Scientist: The surface this binder covers is a pair of strands, the loop joining them and the edges of nearby helices, on a bacterial HxlR family transcriptional regulator.

Target: MEAAISLIDGKWKAVILYHLQDGPVRFNELRRRSGTVTQRMLTNQLRELEADGLIEREIFVQVPPKVEYRLSDRGRTLTPIIEALKTWGDANMDLFARR

Starting binder, a 94-residue minibinder: MKKLNKKEEKRFEKDLKAILKEMAENAGSPVVFLDIAEAMAIYLVLNYKGITEKLFRRVARKFMKEEGEVDEKEVEKIWKFFAKRRKEILKELQ

In silico complex, binder last:
């Protein structure tokens, strides 16, 4: 339990994985979707997710070059867990508004 | 080594400027920046033969001047990266 949670802990890792569910996303688009995250924070979070084997970076050799992030096969196995968390959160938004 | 003709130089200038613009737009992410720089090296080696240091540096300076001011340290870093990677890529193609 604790080891699995550590792979997605913190504010941004689960949010990043959520935004990658529907296909590859470029860095700047991922930053825009994630809201207030800084470029430095996003870079660090992506590096950690990549090091843990949950996401992959694809480089397109073209003009101009394109770099996209996507879920790895292992990272895709987290999709049901991320969706369950979102579904629960949406159904329980009143808990956060009362506090 | 064969140098680029005038038509090839125009195409190279257009390509390199587009690549450098993408590098500048991603300078806030060292990981993405390096990926784009690597893609530059691969693309240019595969599509152009005979890119000289003089031509490369001239286009890089022209790009930087159009964007504001020329940073000679950055011109040097980008050229050195390309020159080293070109040598390595050409060896791999043997």
């Amino acid at each position: 339990m604790e080891a699995a949670i550590s792979l997605i802990d913190g504010k941004w890792k689960a949010v990043i994985l959520y935004h990658l569910q529907d296909g590859p996303v470029r860095f700047n688009e991922l930053r825009r979707r994630s809201g207030t995250v800084t470029q430095r924070m996003l870079t660090n979070q992506l590096r950690e997710l990549e090091a843990d084997g949950l996401i992959e970076r694809e480089i397109f050799v073209q003009v101009p070059p394109k770099v996209e992030y996507r879920l790895s096969d292992r990272g895709r196995t987290l999709t049901p867990i991320i969706e369950a968390l979102k579904t629960w959160g949406d159904a329980n938004m009143d808990l956060f508004a009362r506090r | 080594m064969k140098k680029l003709n005038k038509k090839e130089e125009k195409r190279f200038e257009k390509d390199l400027k587009a690549i450098l613009k993408e590098m500048a737009e991603n300078a806030g992410s060292p990981v993405v920046f390096l990926d784009i720089a690597e893609a530059m090296a691969i693309y240019l080696v595969l599509n152009y033969k005979g890119i000289t240091e003089k031509l490369f540096r001239r286009v890089a300076r022209k790009f930087m001047k159009e964007e504001g001011e020329v940073d000679e340290k950055e011109v040097e870093k980008i050229w050195k990266f390309f020159a080293k990677r070109r040598k390595e890529i050409l060896k791999e193609l043997q």

Colleague: Every structure and outcome here is computed, not measured. Each design is compared with the template, the best binder so far.

Scientist: What would you anticipate for binding from V32F with D35A?

Colleague: A steep predicted decline, with no reliable bound arrangement. In the binder's second helix, Val32 sits against target Phe27, Val67 and Tyr69, while Asp35 forms a salt bridge with target Arg57. Alanine cannot keep that bridge, and phenylalanine may crowd its neighbours.

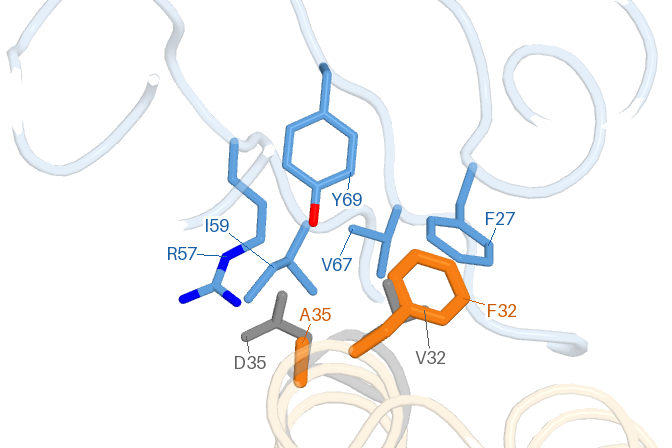
V32F and D35A near target Phe27, Arg57 and Val67, with old side chains gray, new ones orange and target residues blue. These views use one predicted model apiece and draw its polar contacts as dashes; some don't hold up in repeat predictions, and the text doesn't count them.

Scientist: Tell me whether I19F, V31N and F33R leave binding better or worse.

Colleague: Worse, with the predicted placement uncertain. Ile19, in the first helix, rests on target Val63 and Pro65, where a ring may fit poorly. Val31 touches target Arg57, and Phe33 has no lasting contact. The blame can't be assigned.

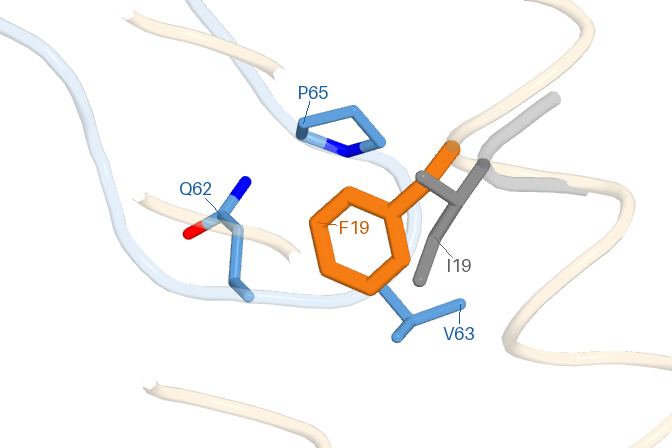
I19F beside target Gln62, Val63 and Pro65.

Scientist: Does Y43E make this a weaker binder?

Colleague: Yes, much weaker in the prediction, which finds no convincing complex. The binder's Tyr43 lies across the target loop at Val61, Gln62 and Val63. Charged glutamate probably covers that largely nonpolar surface poorly.

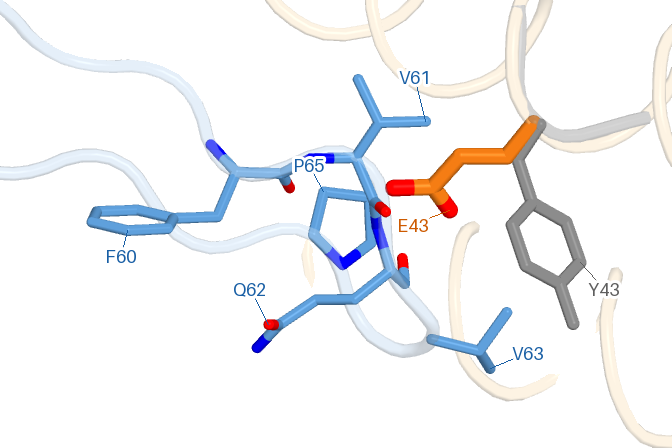
Y43E, laid onto the earlier design's pose, near target Val61, Gln62 and Val63.

Scientist: Your verdict on V31I, I36L and A39E: tighter, looser or the same?

Colleague: Far looser, as modelled, and no longer reliably docked. The first two mutations reshape side chains touching target Arg57 and Pro65. Ala39 nestles against target Val61 and Pro65, so a buried charge there is my main suspect.

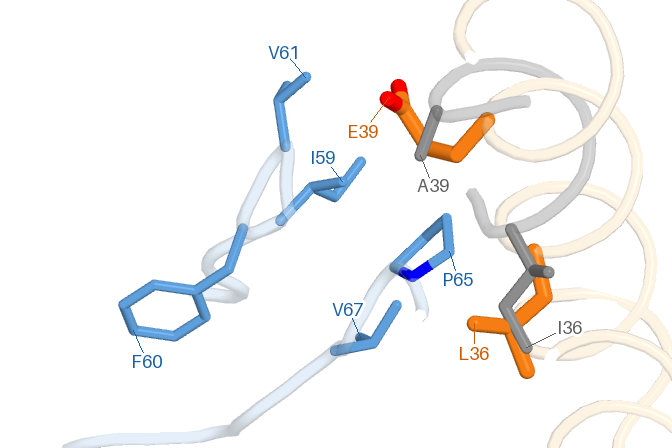
A39E and I36L near target Val61, Pro65 and Val67.

Scientist: Do E22N, D35Q and Y43H weaken or strengthen the grip?

Colleague: They weaken the predicted grip greatly, leaving no dependable complex. The binder gives up the charges pairing Glu22 with target Arg26 and Asp35 with target Arg57, and offers the loop a smaller ring. Each could contribute.

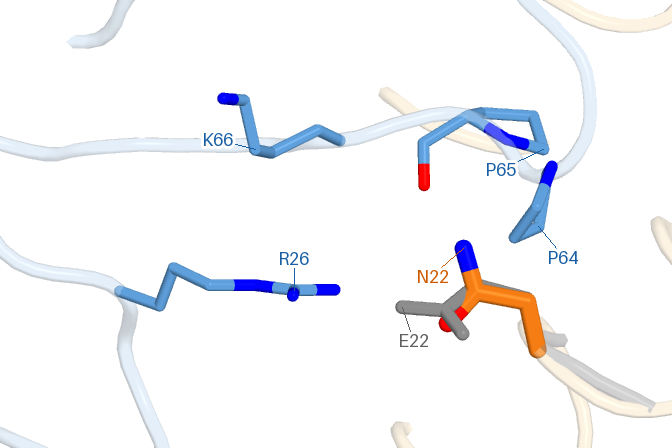
E22N, laid onto the earlier design's pose, near target Arg26, Pro64 and Pro65.

Scientist: What's the effect of Y43W with E92K?

Colleague: Positive, by prediction, so this becomes the template. Trp43 meets the same target residues, Val61, Gln62 and Val63, and its broader ring may cover them better. Position 92, in the fourth helix, makes no regular contact before or after, so tryptophan is the likelier cause.

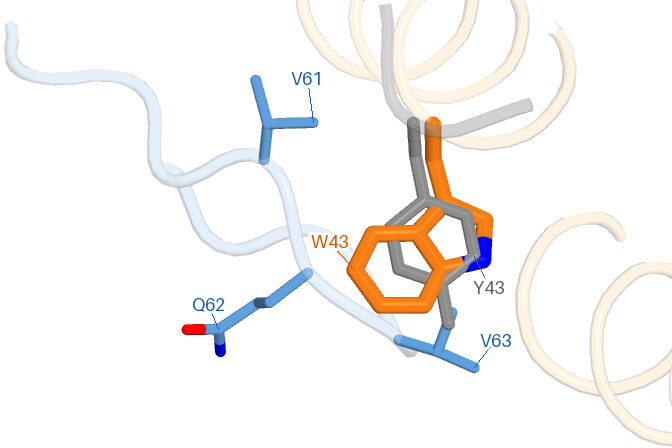
Y43W against target Val61, Gln62 and Val63.

Scientist: What would you expect from S29N with A39M?

Colleague: A sharp decline in predicted binding, with no clear docking. Ser29, in a binder loop, touches target Phe27 and hydrogen-bonds to target Thr43. Asparagine may disturb that, and methionine may overfill Ala39's space.

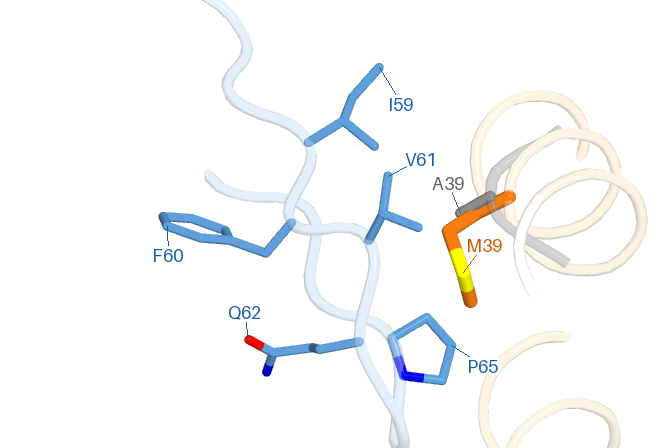
A39M near target Val61 and Pro65.

Scientist: Is binding better or worse with A18L, P30Q and D35N?

Colleague: Far worse, as computed, and the binder's position is unresolved. Ala18 only grazes target Val63 and Pro64, as Pro30 does target Thr43. Asparagine keeps Asp35's size but not its charge, so losing the Arg57 bridge is one plausible cause.

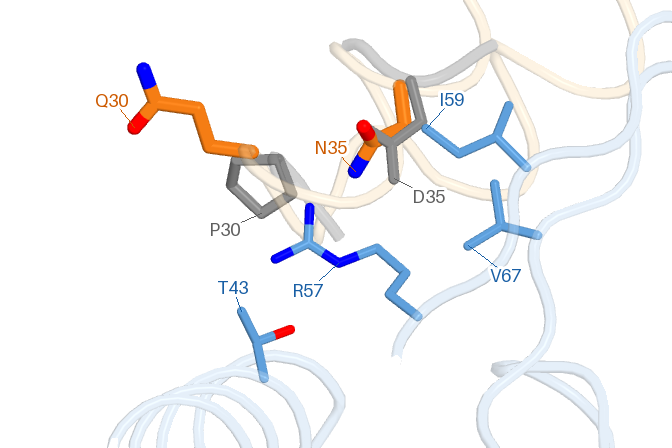
D35N and P30Q near target Thr43, Arg57 and Ile59.

Scientist: Do D35E and A39V weaken the binder?

Colleague: Yes, severely, in a prediction that cannot place it with confidence. Glutamate keeps the charge but may overreach target Arg57, and even valine may be too bulky against target Val61 and Pro65.

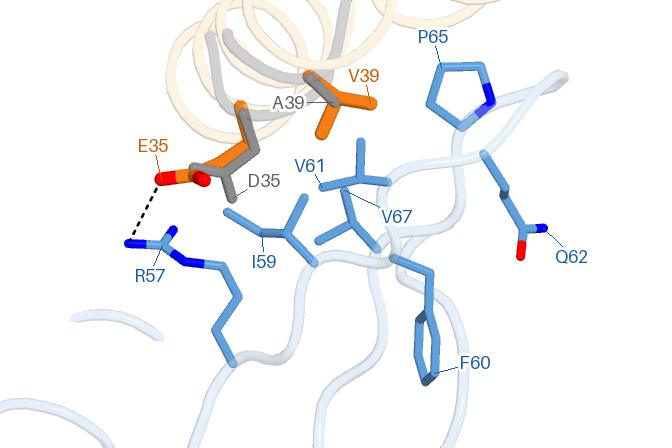
A39V and D35E near target Arg57, Val61 and Pro65.

Scientist: Tighter, looser or the same with S29D and W43Y?

Colleague: Looser, the prediction says. Asp29 still touches target Phe27 but loses the hydrogen bond to Thr43, although the binder's Gly28 gains a backbone one to target Gln39. Tyr43 keeps its loop contacts with a smaller ring. Either mutation could be responsible.

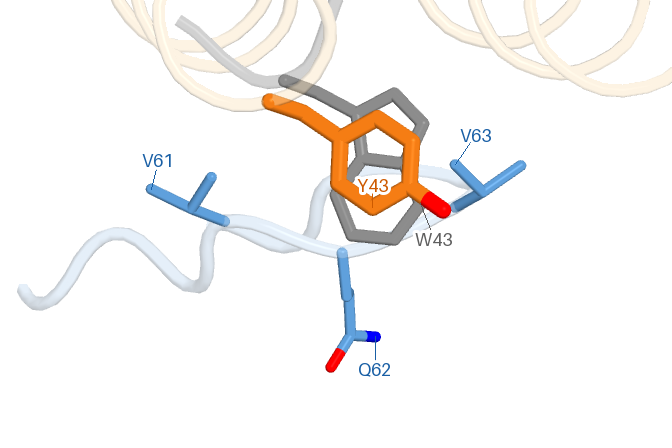
W43Y against target Val61, Gln62 and Val63.

Scientist: Does V31D weaken or strengthen the hold?

Colleague: It strengthens the predicted hold and joins Y43W and E92K in the template. Val31 merely leans on target Arg57, whereas Asp31 forms salt bridges with both Arg47 and Arg57. This lone mutation suggests the positive patch prefers a complementary charge.

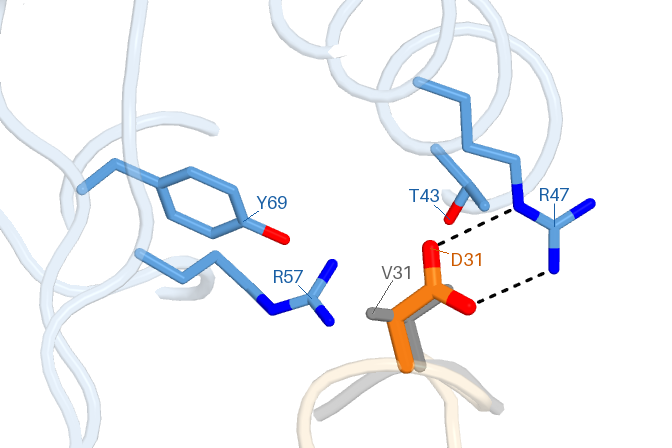
V31D near target Arg47 and Arg57.

Scientist: What's the effect of G28Q, D35Y and A39F?

Colleague: Strongly negative for predicted binding, with no trustworthy complex. Gly28 just brushes target Gln39 and Thr43. All three mutations add bulk, and tyrosine also removes Asp35's bridge to target Arg57, so crowding and lost charge are both plausible.

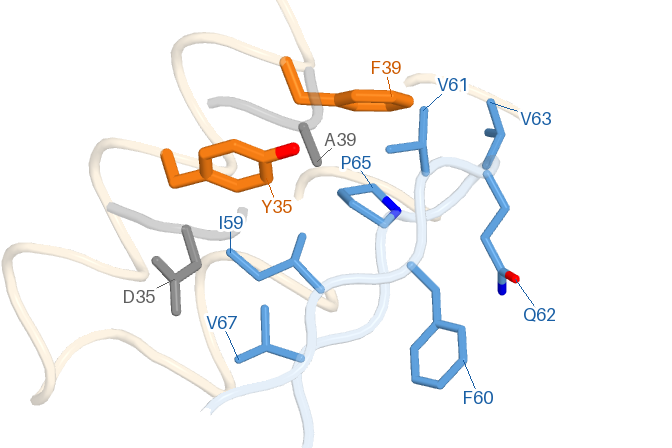
A39F and D35Y near target Ile59, Val61 and Pro65.

Scientist: What do you anticipate from I36E?

Colleague: A large predicted decline, and no settled docking. The binder's Ile36 presses on target Pro65, whose nonpolar ring offers nothing to compensate a charge.

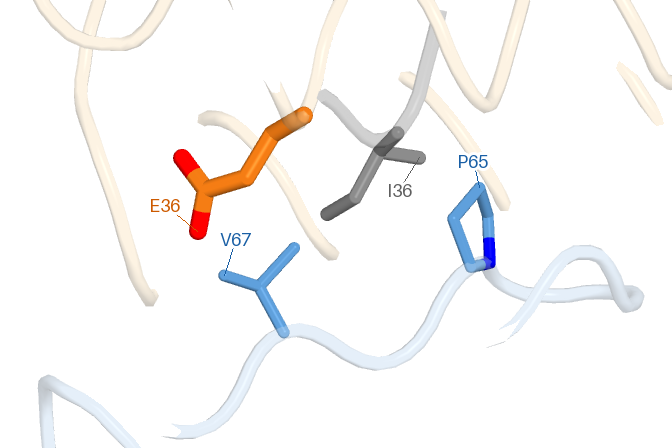
I36E near target Pro65 and Val67.

Scientist: Does N5S leave binding better or worse?

Colleague: Neither; predicted binding is about equal, so the template stays. In this binder loop, neither side chain keeps contact with the target.

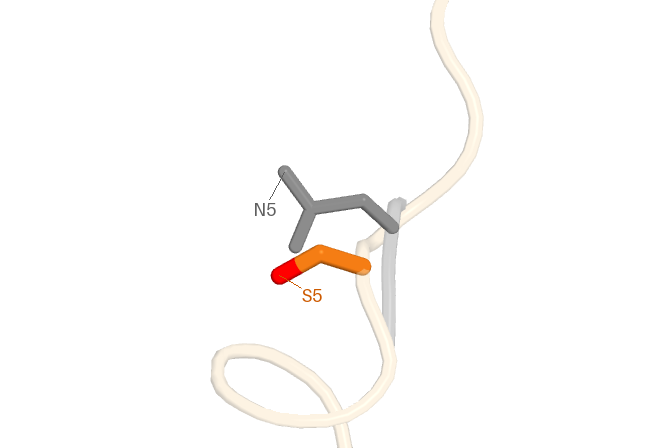
N5S, with no target residue close enough to draw.

Scientist: Does L90E make the binder weaker?

Colleague: No, modelled binding is essentially unchanged, and the mutation isn't kept. This fourth-helix position stays off the interface, probably why a charge is tolerated.

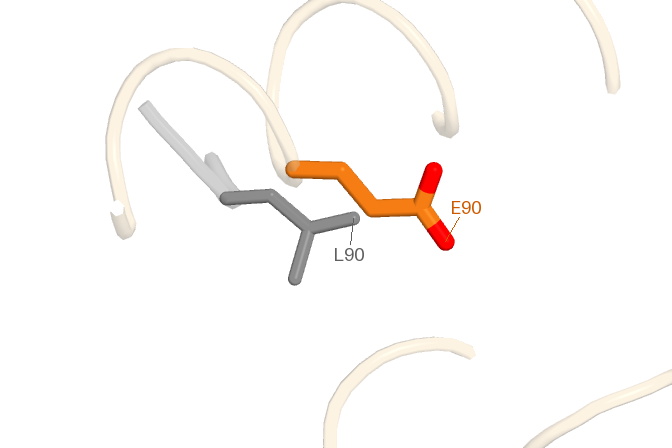
L90E, with no target residue near enough to show.

Scientist: Your verdict on K17F, E25Y and F33R?

Colleague: Tighter, as predicted, and all three enter the template. Glu25's backbone hydrogen bond to target Asn28 gives way to a glancing touch from Tyr25, while positions 17 and 33 never engage the target steadily. The contacts don't explain this gain.

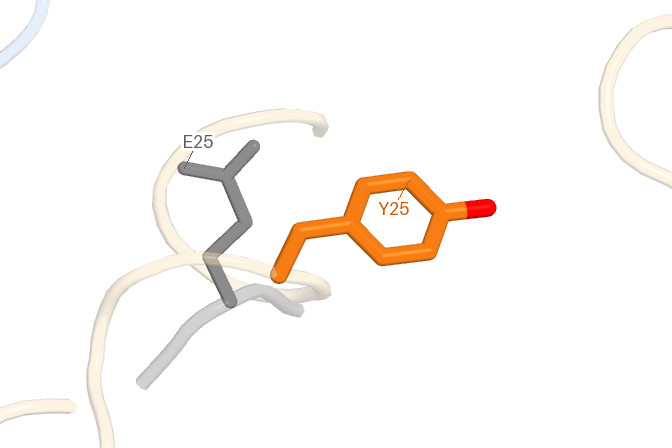
E25Y, with no target residue within drawing range.

Scientist: Do I19F and S29D weaken or strengthen the grip?

Colleague: They weaken it greatly in the prediction, and the docking becomes doubtful. Phe19 may crowd target Val63 and Pro65, while Asp29 puts a charge beside target Phe27. Both appear in earlier, poorer designs, but never alone.

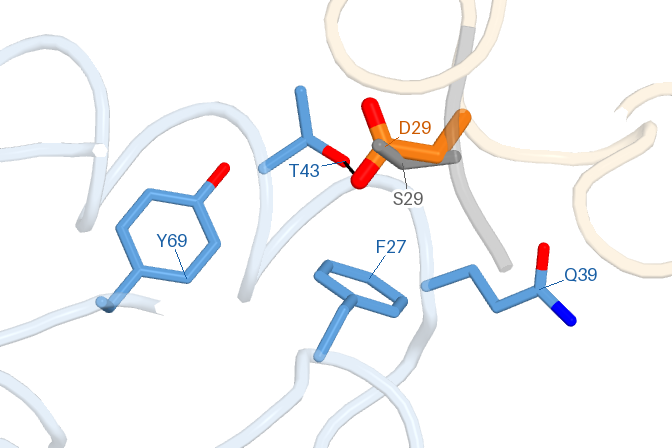
S29D near target Phe27, Gln39 and Thr43.

Scientist: Which design is best overall?

Colleague: The one carrying K17F, E25Y, V31D, F33R, Y43W and E92K, with a confidently modelled interface and far better predicted binding than the start.

Its sequence: MKKLNKKEEKRFEKDLFAILKEMAYNAGSPDVRLDIAEAMAIWLVLNYKGITEKLFRRVARKFMKEEGEVDEKEVEKIWKFFAKRRKEILKKLQ

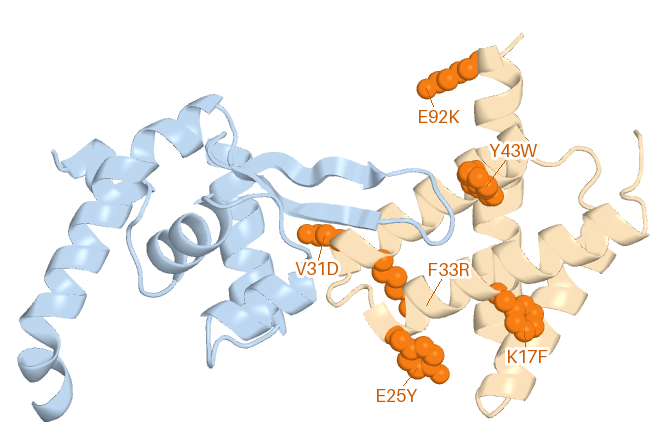
The final complex, with the target pale blue, the binder pale orange and side chains that differ from the start as orange spheres.

Scientist: So what does this target want?

Colleague: The predictions favor nonpolar cover for the target loop from Val61 to Pro65, supplied by the binder's Ile19, Ile36, Ile42, a small Ala39 and a broad Trp43, with Val32 against target Val67. They also favor acids facing the target's arginines: Glu22 for Arg26, Asp31 for Arg47 and Arg57, and Asp35 for Arg57.

They disfavor glutamate at binder positions 36 and 43. Replacing Ile19, Ser29, Asp35 or Ala39 also looks risky, though those positions only change alongside other mutations.